The target is a protein from an unclassified Clostridium, annotated as translation initiation factor 2, and this sequence may be only one domain of it. The site is almost entirely helical, with hydrophobic side chains flanked by charged ones, and an 86-residue minibinder lays two helices against it.

Target sequence: MIEKIGTPAMLEQMAEEAAELAQAALKLARVLRAENPTPVTLEEAKMNLTAEFTDVQHCAGELKLETDWRQIDAKNRRFKQRMDEMVLFKERARIREEILEEVKEMGGCDASDEFSKGFDAACDVIAEKVAGR

Starting binder: GRRELLELRMKIINEIFLELVDAAFDYINDTFEERRREARRNGEELTDEDLREERRERMRLAEYFFDKFSELGNRLQDRVREEARR

All structures and binding outcomes here are computed, and none has been measured. Each mutant is compared with the parent, the best design so far. Residues numbered up to 86 are the binder's, and those from Leu88 onward are the target's.

Introduced together, I16F, E19D, D30E and R79Y are predicted to impair binding severely. Phe16 shifts from target Ile95 toward Leu100 and Val130, while the shorter Asp19 keeps its salt bridge to Arg96 but leaves Val130. Glu30 still pairs with Lys129. Tyr79 gives up the arginine's bridges to Glu98 and Glu102 and gets nothing back, a plausible cost.

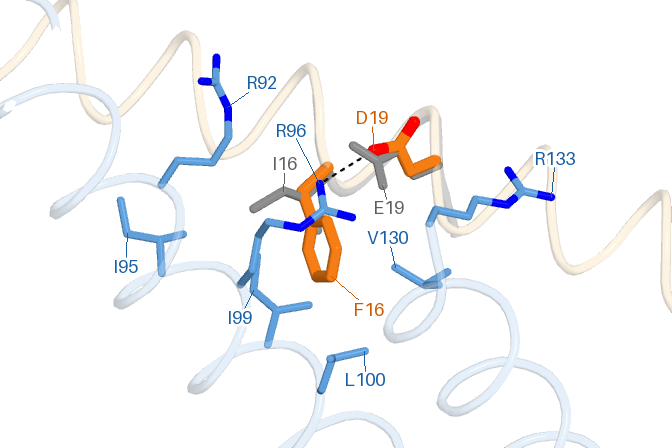
I16F and E19D near target Arg96, Ile99 and Val130, with old side chains gray, new ones orange and target residues blue. Throughout, dashed lines are the polar contacts of just the one model drawn; the discussion ignores those that don't recur across predictions.

My read on E19Q, A23F, D26T and F69M is probably a large loss in affinity. The model cannot place this mutant reliably, so we can only reason from the parent. The acids that paired with target Arg96 and Arg133 are gone, and a ring replaces the small alanine against Lys129.

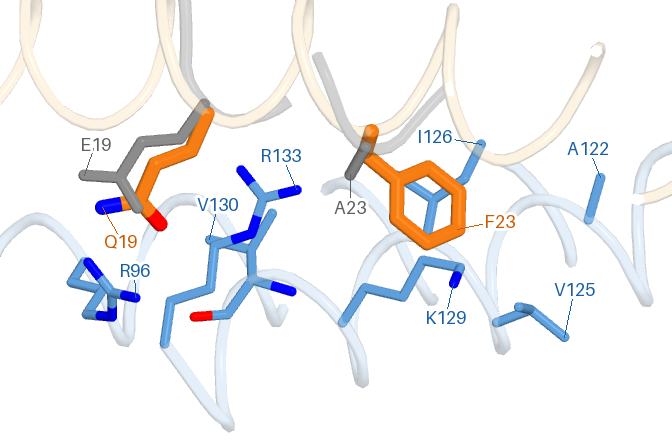
A23F and E19Q overlaid on the parent's pose, near target Arg96, Lys129 and Val130.

Following R9F, E19Q, L20Y and F65R, the binder is expected to bind much more weakly. Again no dependable complex emerges. The charges facing target Glu91 and Arg96 disappear, and a new one arrives where Phe65 lay against Phe119, Ala122 and Ile126, a greasy patch unlikely to welcome arginine.

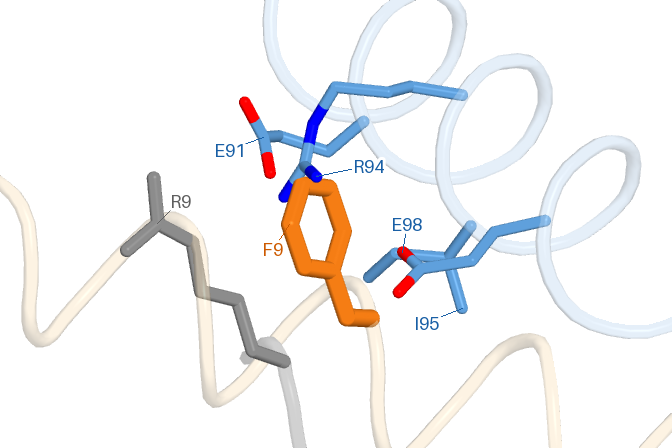
R9F overlaid on the parent's pose, near target Glu91, Arg94 and Ile95.

The mutant with D26L, Y27L, Y64F and F65Q underperforms the parent in the prediction. Leu27 and Phe64 keep their predecessors' partners, but Leu26 cannot form a salt bridge with target Arg133, and polar Gln65 holds only Phe119, releasing Ala122 and Ile126. I suspect those two losses.

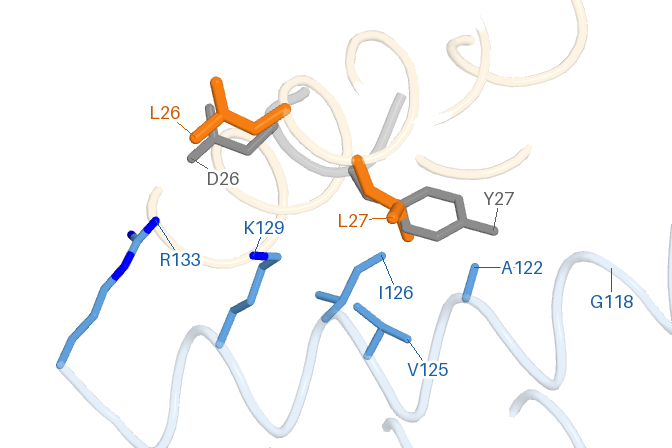
Y27L and D26L beside target Val125, Ile126, Lys129 and Arg133.

If the binder takes on E15I, Y27I, Y64H and R79L, its modelled engagement is badly impaired. The salt bridges to target Arg92, Glu98 and Glu102 from positions 15 and 79 vanish, as does the one from Asp30 to Lys129. Ile27 no longer reaches Ala122, though His64 stays on Phe115 and Phe119. Stripping so much charge pairing is probably expensive.

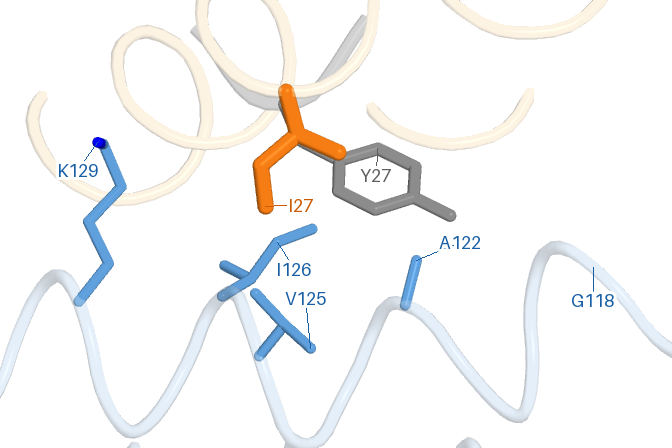
Y27I beside target Ala122, Val125 and Ile126.

In combination, E4Q, K68S and Q77M have essentially no effect on predicted binding. Positions 4 and 77 have no lasting hold on the target before or after. Ser68 settles against Met106, which the lysine only grazed, evidently too small a change to register here.

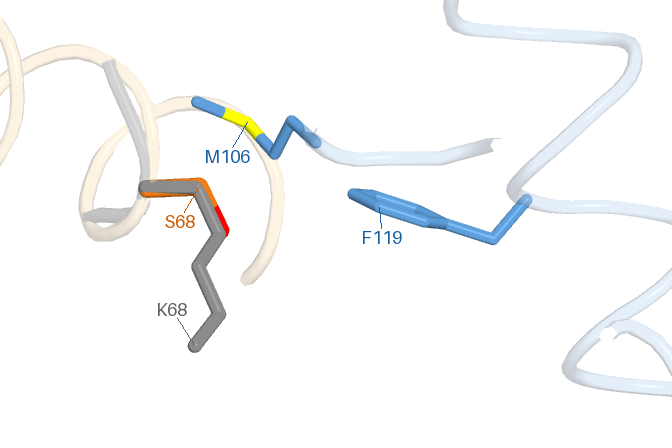
K68S beside target Met106 and Phe119.

For D30E, K68S and L76Y, the calculation points to a gain in affinity. Leu76 touched only target Ile99, whereas Tyr76 also covers Ile95 and Glu98 and hydrogen-bonds to the latter. A ring with a hydroxyl suits this boundary between grease and acid. Glu30 keeps Lys129 and Ser68 meets Met106, although Arg75 lets go of Glu102. Tyrosine is my favored explanation, but it is not tested alone. All three mutations pass into the new parent.

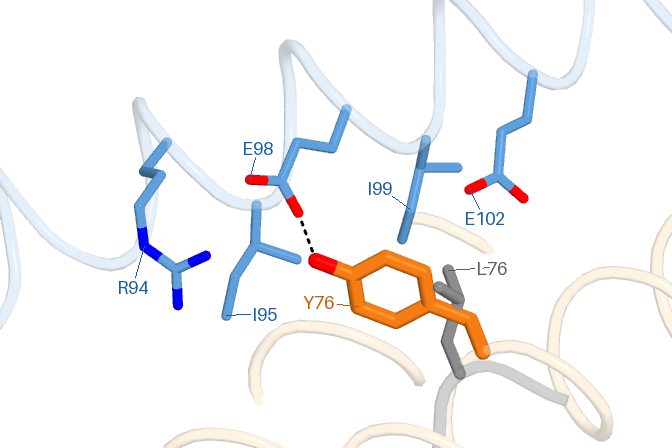
L76Y among target Ile95, Glu98, Ile99 and Glu102.

With I12D, E19Y, L20F and A23W, predicted binding is far weaker. There is no trustworthy pose to inspect. Ile12 sat among target Leu88, Glu91, Arg92 and Ile95, where aspartate would bring charge next to hydrophobes and another acid. The new aromatics may also crowd the helix, and Tyr19 cannot replace the salt bridge to Arg96.

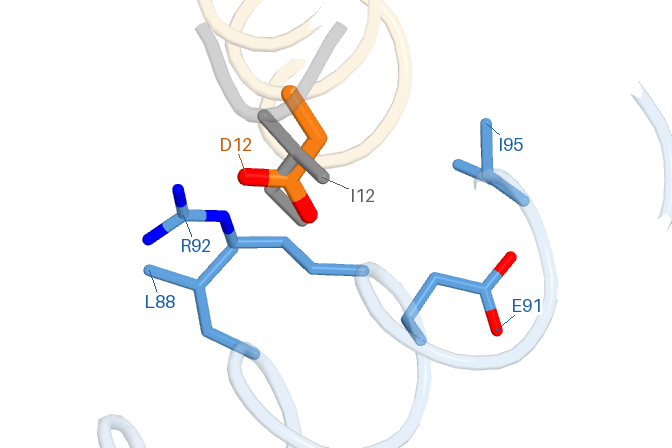
I12D among target Leu88, Glu91, Arg92 and Ile95.

The binder carrying L20Y, E30D and Y76F is computed to fall short of the parent. Tyr20 actually reaches more of the target, adding Ile99, Ile126 and Ala127, but Leu72 comes away from Val103 and Met106, perhaps displaced by that bulk. Phe76 loses Ile95 and, lacking the hydroxyl, the hydrogen bond to Glu98. Asp30 retains Lys129.

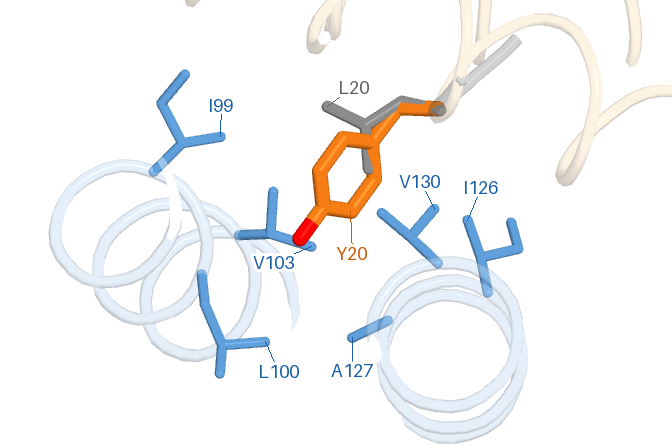
L20Y among target Ile99, Val103, Ile126 and Val130.

Give the binder I13V, E15Q, E19L and F65H, and its engagement will likely be greatly impaired. The binding mode becomes uncertain. Val13 is a modest trim beside target Ile99, so I would look first at the missing acids opposite Arg92 and Arg96, and at the polar histidine facing Phe119 and Ile126.

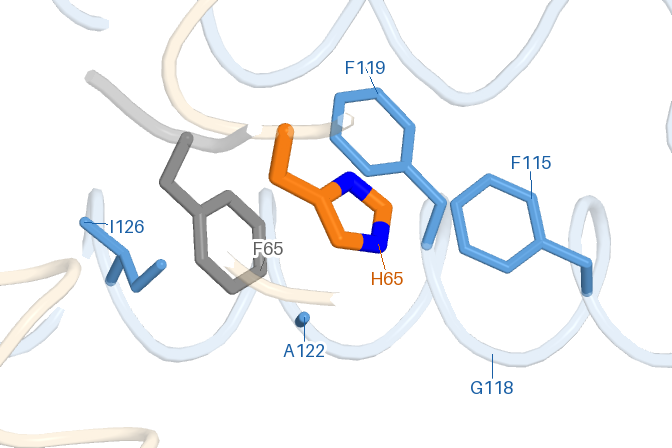
F65H overlaid on the parent's pose, near target Phe119, Ala122 and Ile126.

Introducing L8A, I12A and Y64K leaves predicted binding about where it was. Ala8 still touches target Leu88, but Ala12 keeps only Arg92. Lys64 lies on Phe115 and Phe119, as the tyrosine did, and Arg60 joins it at Phe115. Either the bulk at 8 and 12 is dispensable or gains elsewhere offset its loss. The parent stays.

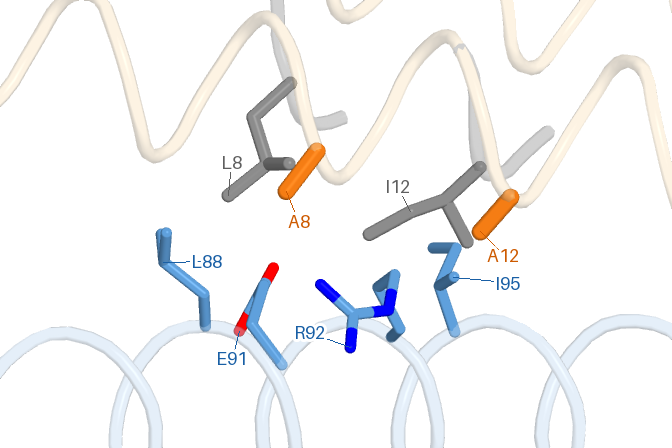
I12A and L8A facing target Leu88, Glu91, Arg92 and Ile95.

I read L8F, R9I and Y64F as a probable steep drop in affinity. No convincing arrangement is found. Phe64 kept its target contacts in an earlier mutant, which turns my suspicion toward the larger ring by Leu88 or the loss of Arg9's salt bridge to Glu91.

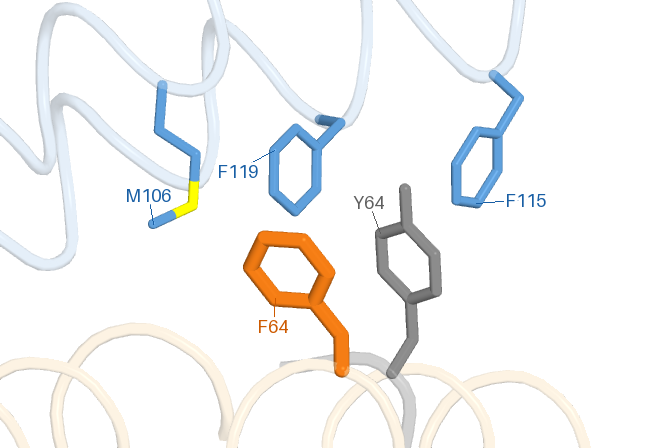
Y64F overlaid on the parent's pose, near target Phe115 and Phe119.

After R9F, E15W and E30R, the binder should, by prediction, hold the target far more weakly. Its position is again unresolved. Each mutation removes a salt bridge, to target Glu91, Arg92 and Lys129 respectively, and Arg30 would set positive charge against that lysine.

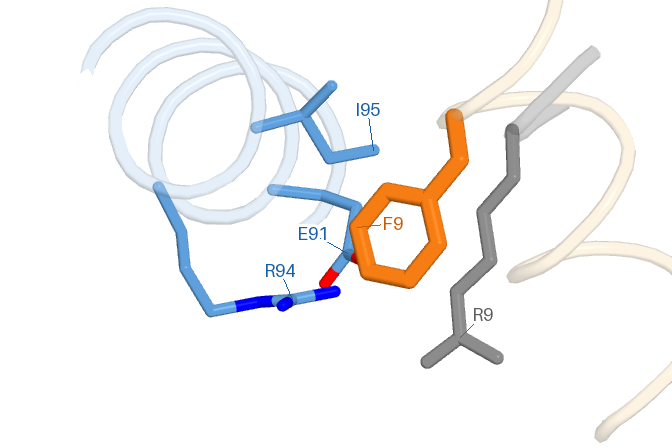
R9F overlaid on the parent's pose, with target Glu91, Arg94 and Ile95.

The R9K, A24G and Y27M mutant trails the parent in modelled binding. Lysine conserves the charge, yet loses target Glu91 and Ile95 while staying near the like-charged Arg94, so arginine's reach may matter. Met27 keeps the tyrosine's partners. Gly24, like the alanine, only brushes Ile126, but glycine could loosen the helix.

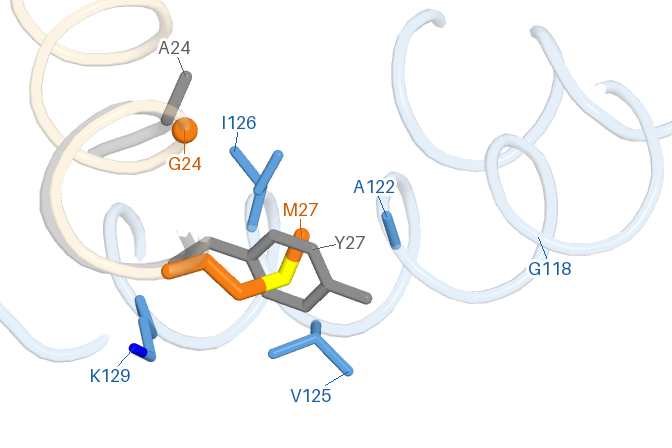
Y27M and A24G beside target Ala122, Val125 and Ile126.

Should the binder acquire I16V, E19R, Y64H and Y76Q, its engagement is expected to suffer. Arg19 still touches target Val130 but now faces Arg96 with like charge, presumably a penalty. Gln76 hydrogen-bonds to Glu102 while abandoning Ile95 and Glu98. Val16 also leaves Ile95, and His64 keeps both phenylalanines.

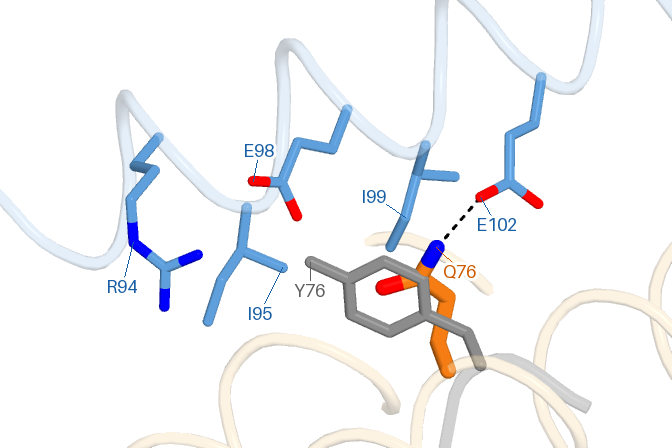
Y76Q among target Ile95, Glu98, Ile99 and Glu102.

Placed in this binder, I16T, R41E, Y64K and F65L improve predicted binding. Leu65 retains target Phe119, Ala122 and Ile126, so that patch apparently needs no aromatic partner. Lys64 rests on Phe115 and Phe119, possibly through its long aliphatic stem, and Arg60 again reaches Phe115. Thr16 releases Ile95, neighboring Phe17 picks up Ile99, and Glu41 lies away from the interface. These contacts do not single out a cause. The mutant becomes the parent, with all four mutations.

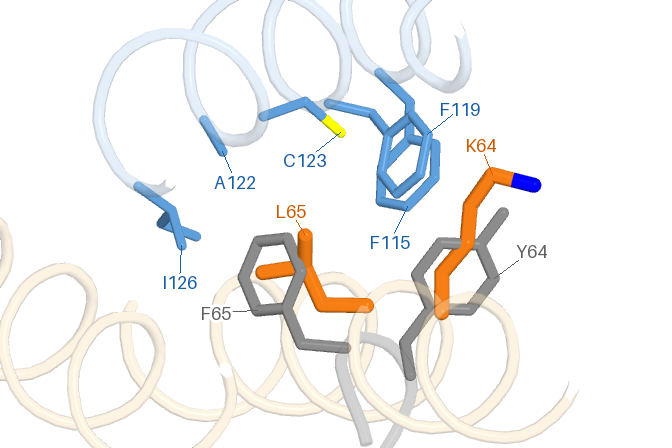
F65L and Y64K against target Phe115, Phe119, Ala122 and Ile126.

My reading of T16W, F17Y, L65D and S68L is a large predicted loss in affinity. The model settles on no clear complex. Asp65 would push a carboxylate into the target's hydrophobic patch, while larger side chains at 16 and 68 may not fit against Ile99 and Met106. Tyr17 adds a hydroxyl near Ile99.

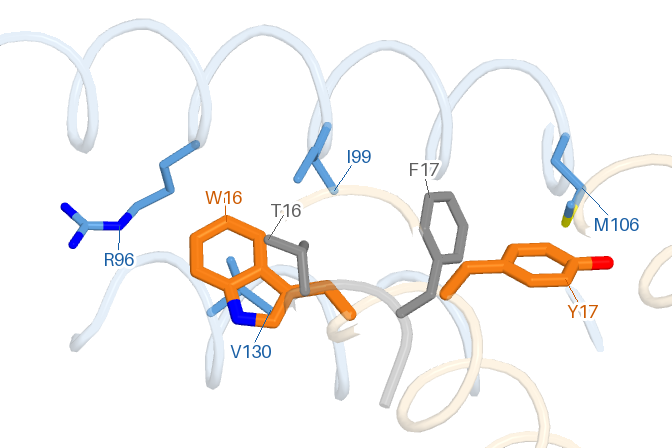
T16W and F17Y near target Arg96, Ile99 and Met106.

Following I13V, L20S, A24G and F69W, computed binding is much weaker. Val13 meets target Ile99 and Trp69 keeps the phenylalanine's partners, but Ser20 forfeits the leucine's packing on Leu100, Val103 and Val130, and Gly24 slips off Ile126. Salt bridges from Glu19 to Arg92 and from Asp22 and Asp26 to Arg133 also go, suggesting that hollowing out the first helix unsettles its seating.

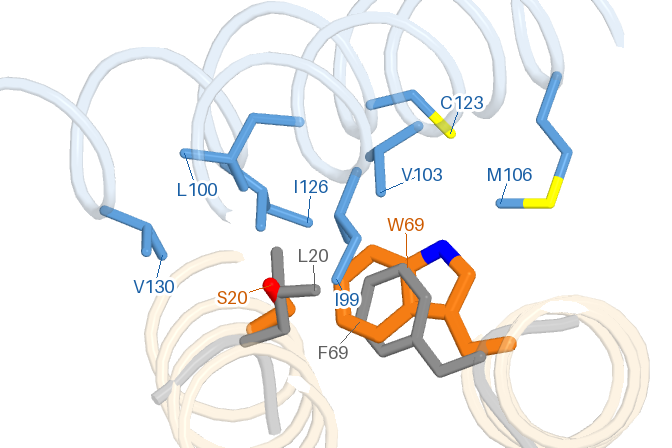
F69W and L20S around target Leu100, Val103, Met106 and Ile126.

The best design overall carries I16T, D30E, R41E, Y64K, F65L, K68S and L76Y. Its interface is modelled with confidence, and its predicted binding is far better than the starting binder's.

Final binder: GRRELLELRMKIINETFLELVDAAFDYINETFEERRREARENGEELTDEDLREERRERMRLAEKLFDSFSELGNRYQDRVREEARR

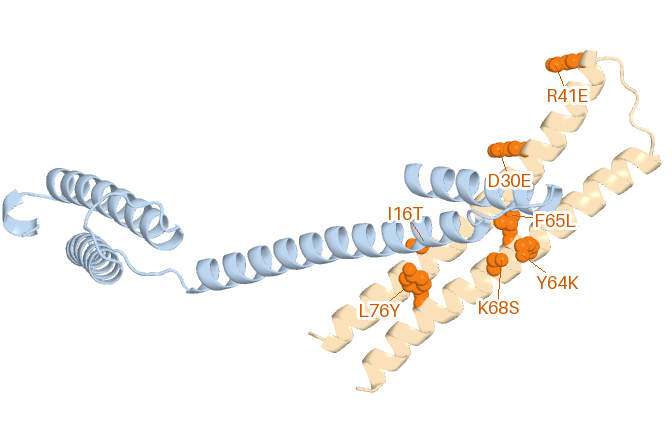
The final complex, target pale blue and binder pale orange, with side chains that differ from the start as orange spheres.

Against this target, the predictions favor a well-fitted hydrophobic center bordered by complementary charge, though the mutations always come in groups, so individual assignments remain inferences. The center takes Leu20 against target Leu100, Val103 and Val130, Tyr27 against Ala122, Val125 and Ile126, Leu65 against Phe119, Ala122 and Ile126, and Phe69 against Val103, Met106 and Ile126. Tyr76 supplies both packing and hydrogen bonding where Ile99 meets Glu98 and Glu102. Lysine suits position 64, a compact threonine works at 16, and alanine is tolerated at 8 and 12.

Around the edge, the favored designs keep acids at 15 and 19 near target Arg92 and Arg96, at 22 and 26 for Arg133, and at 30 for Lys129. They keep arginine at 9 for Glu91 and at 75 and 79 for Glu102 and Glu98. The changes to avoid, on these predictions, are removing or reversing those charges, putting a polar or charged residue at 65, making Leu20 much larger or smaller, and crowding 16 or 23 with aromatic rings.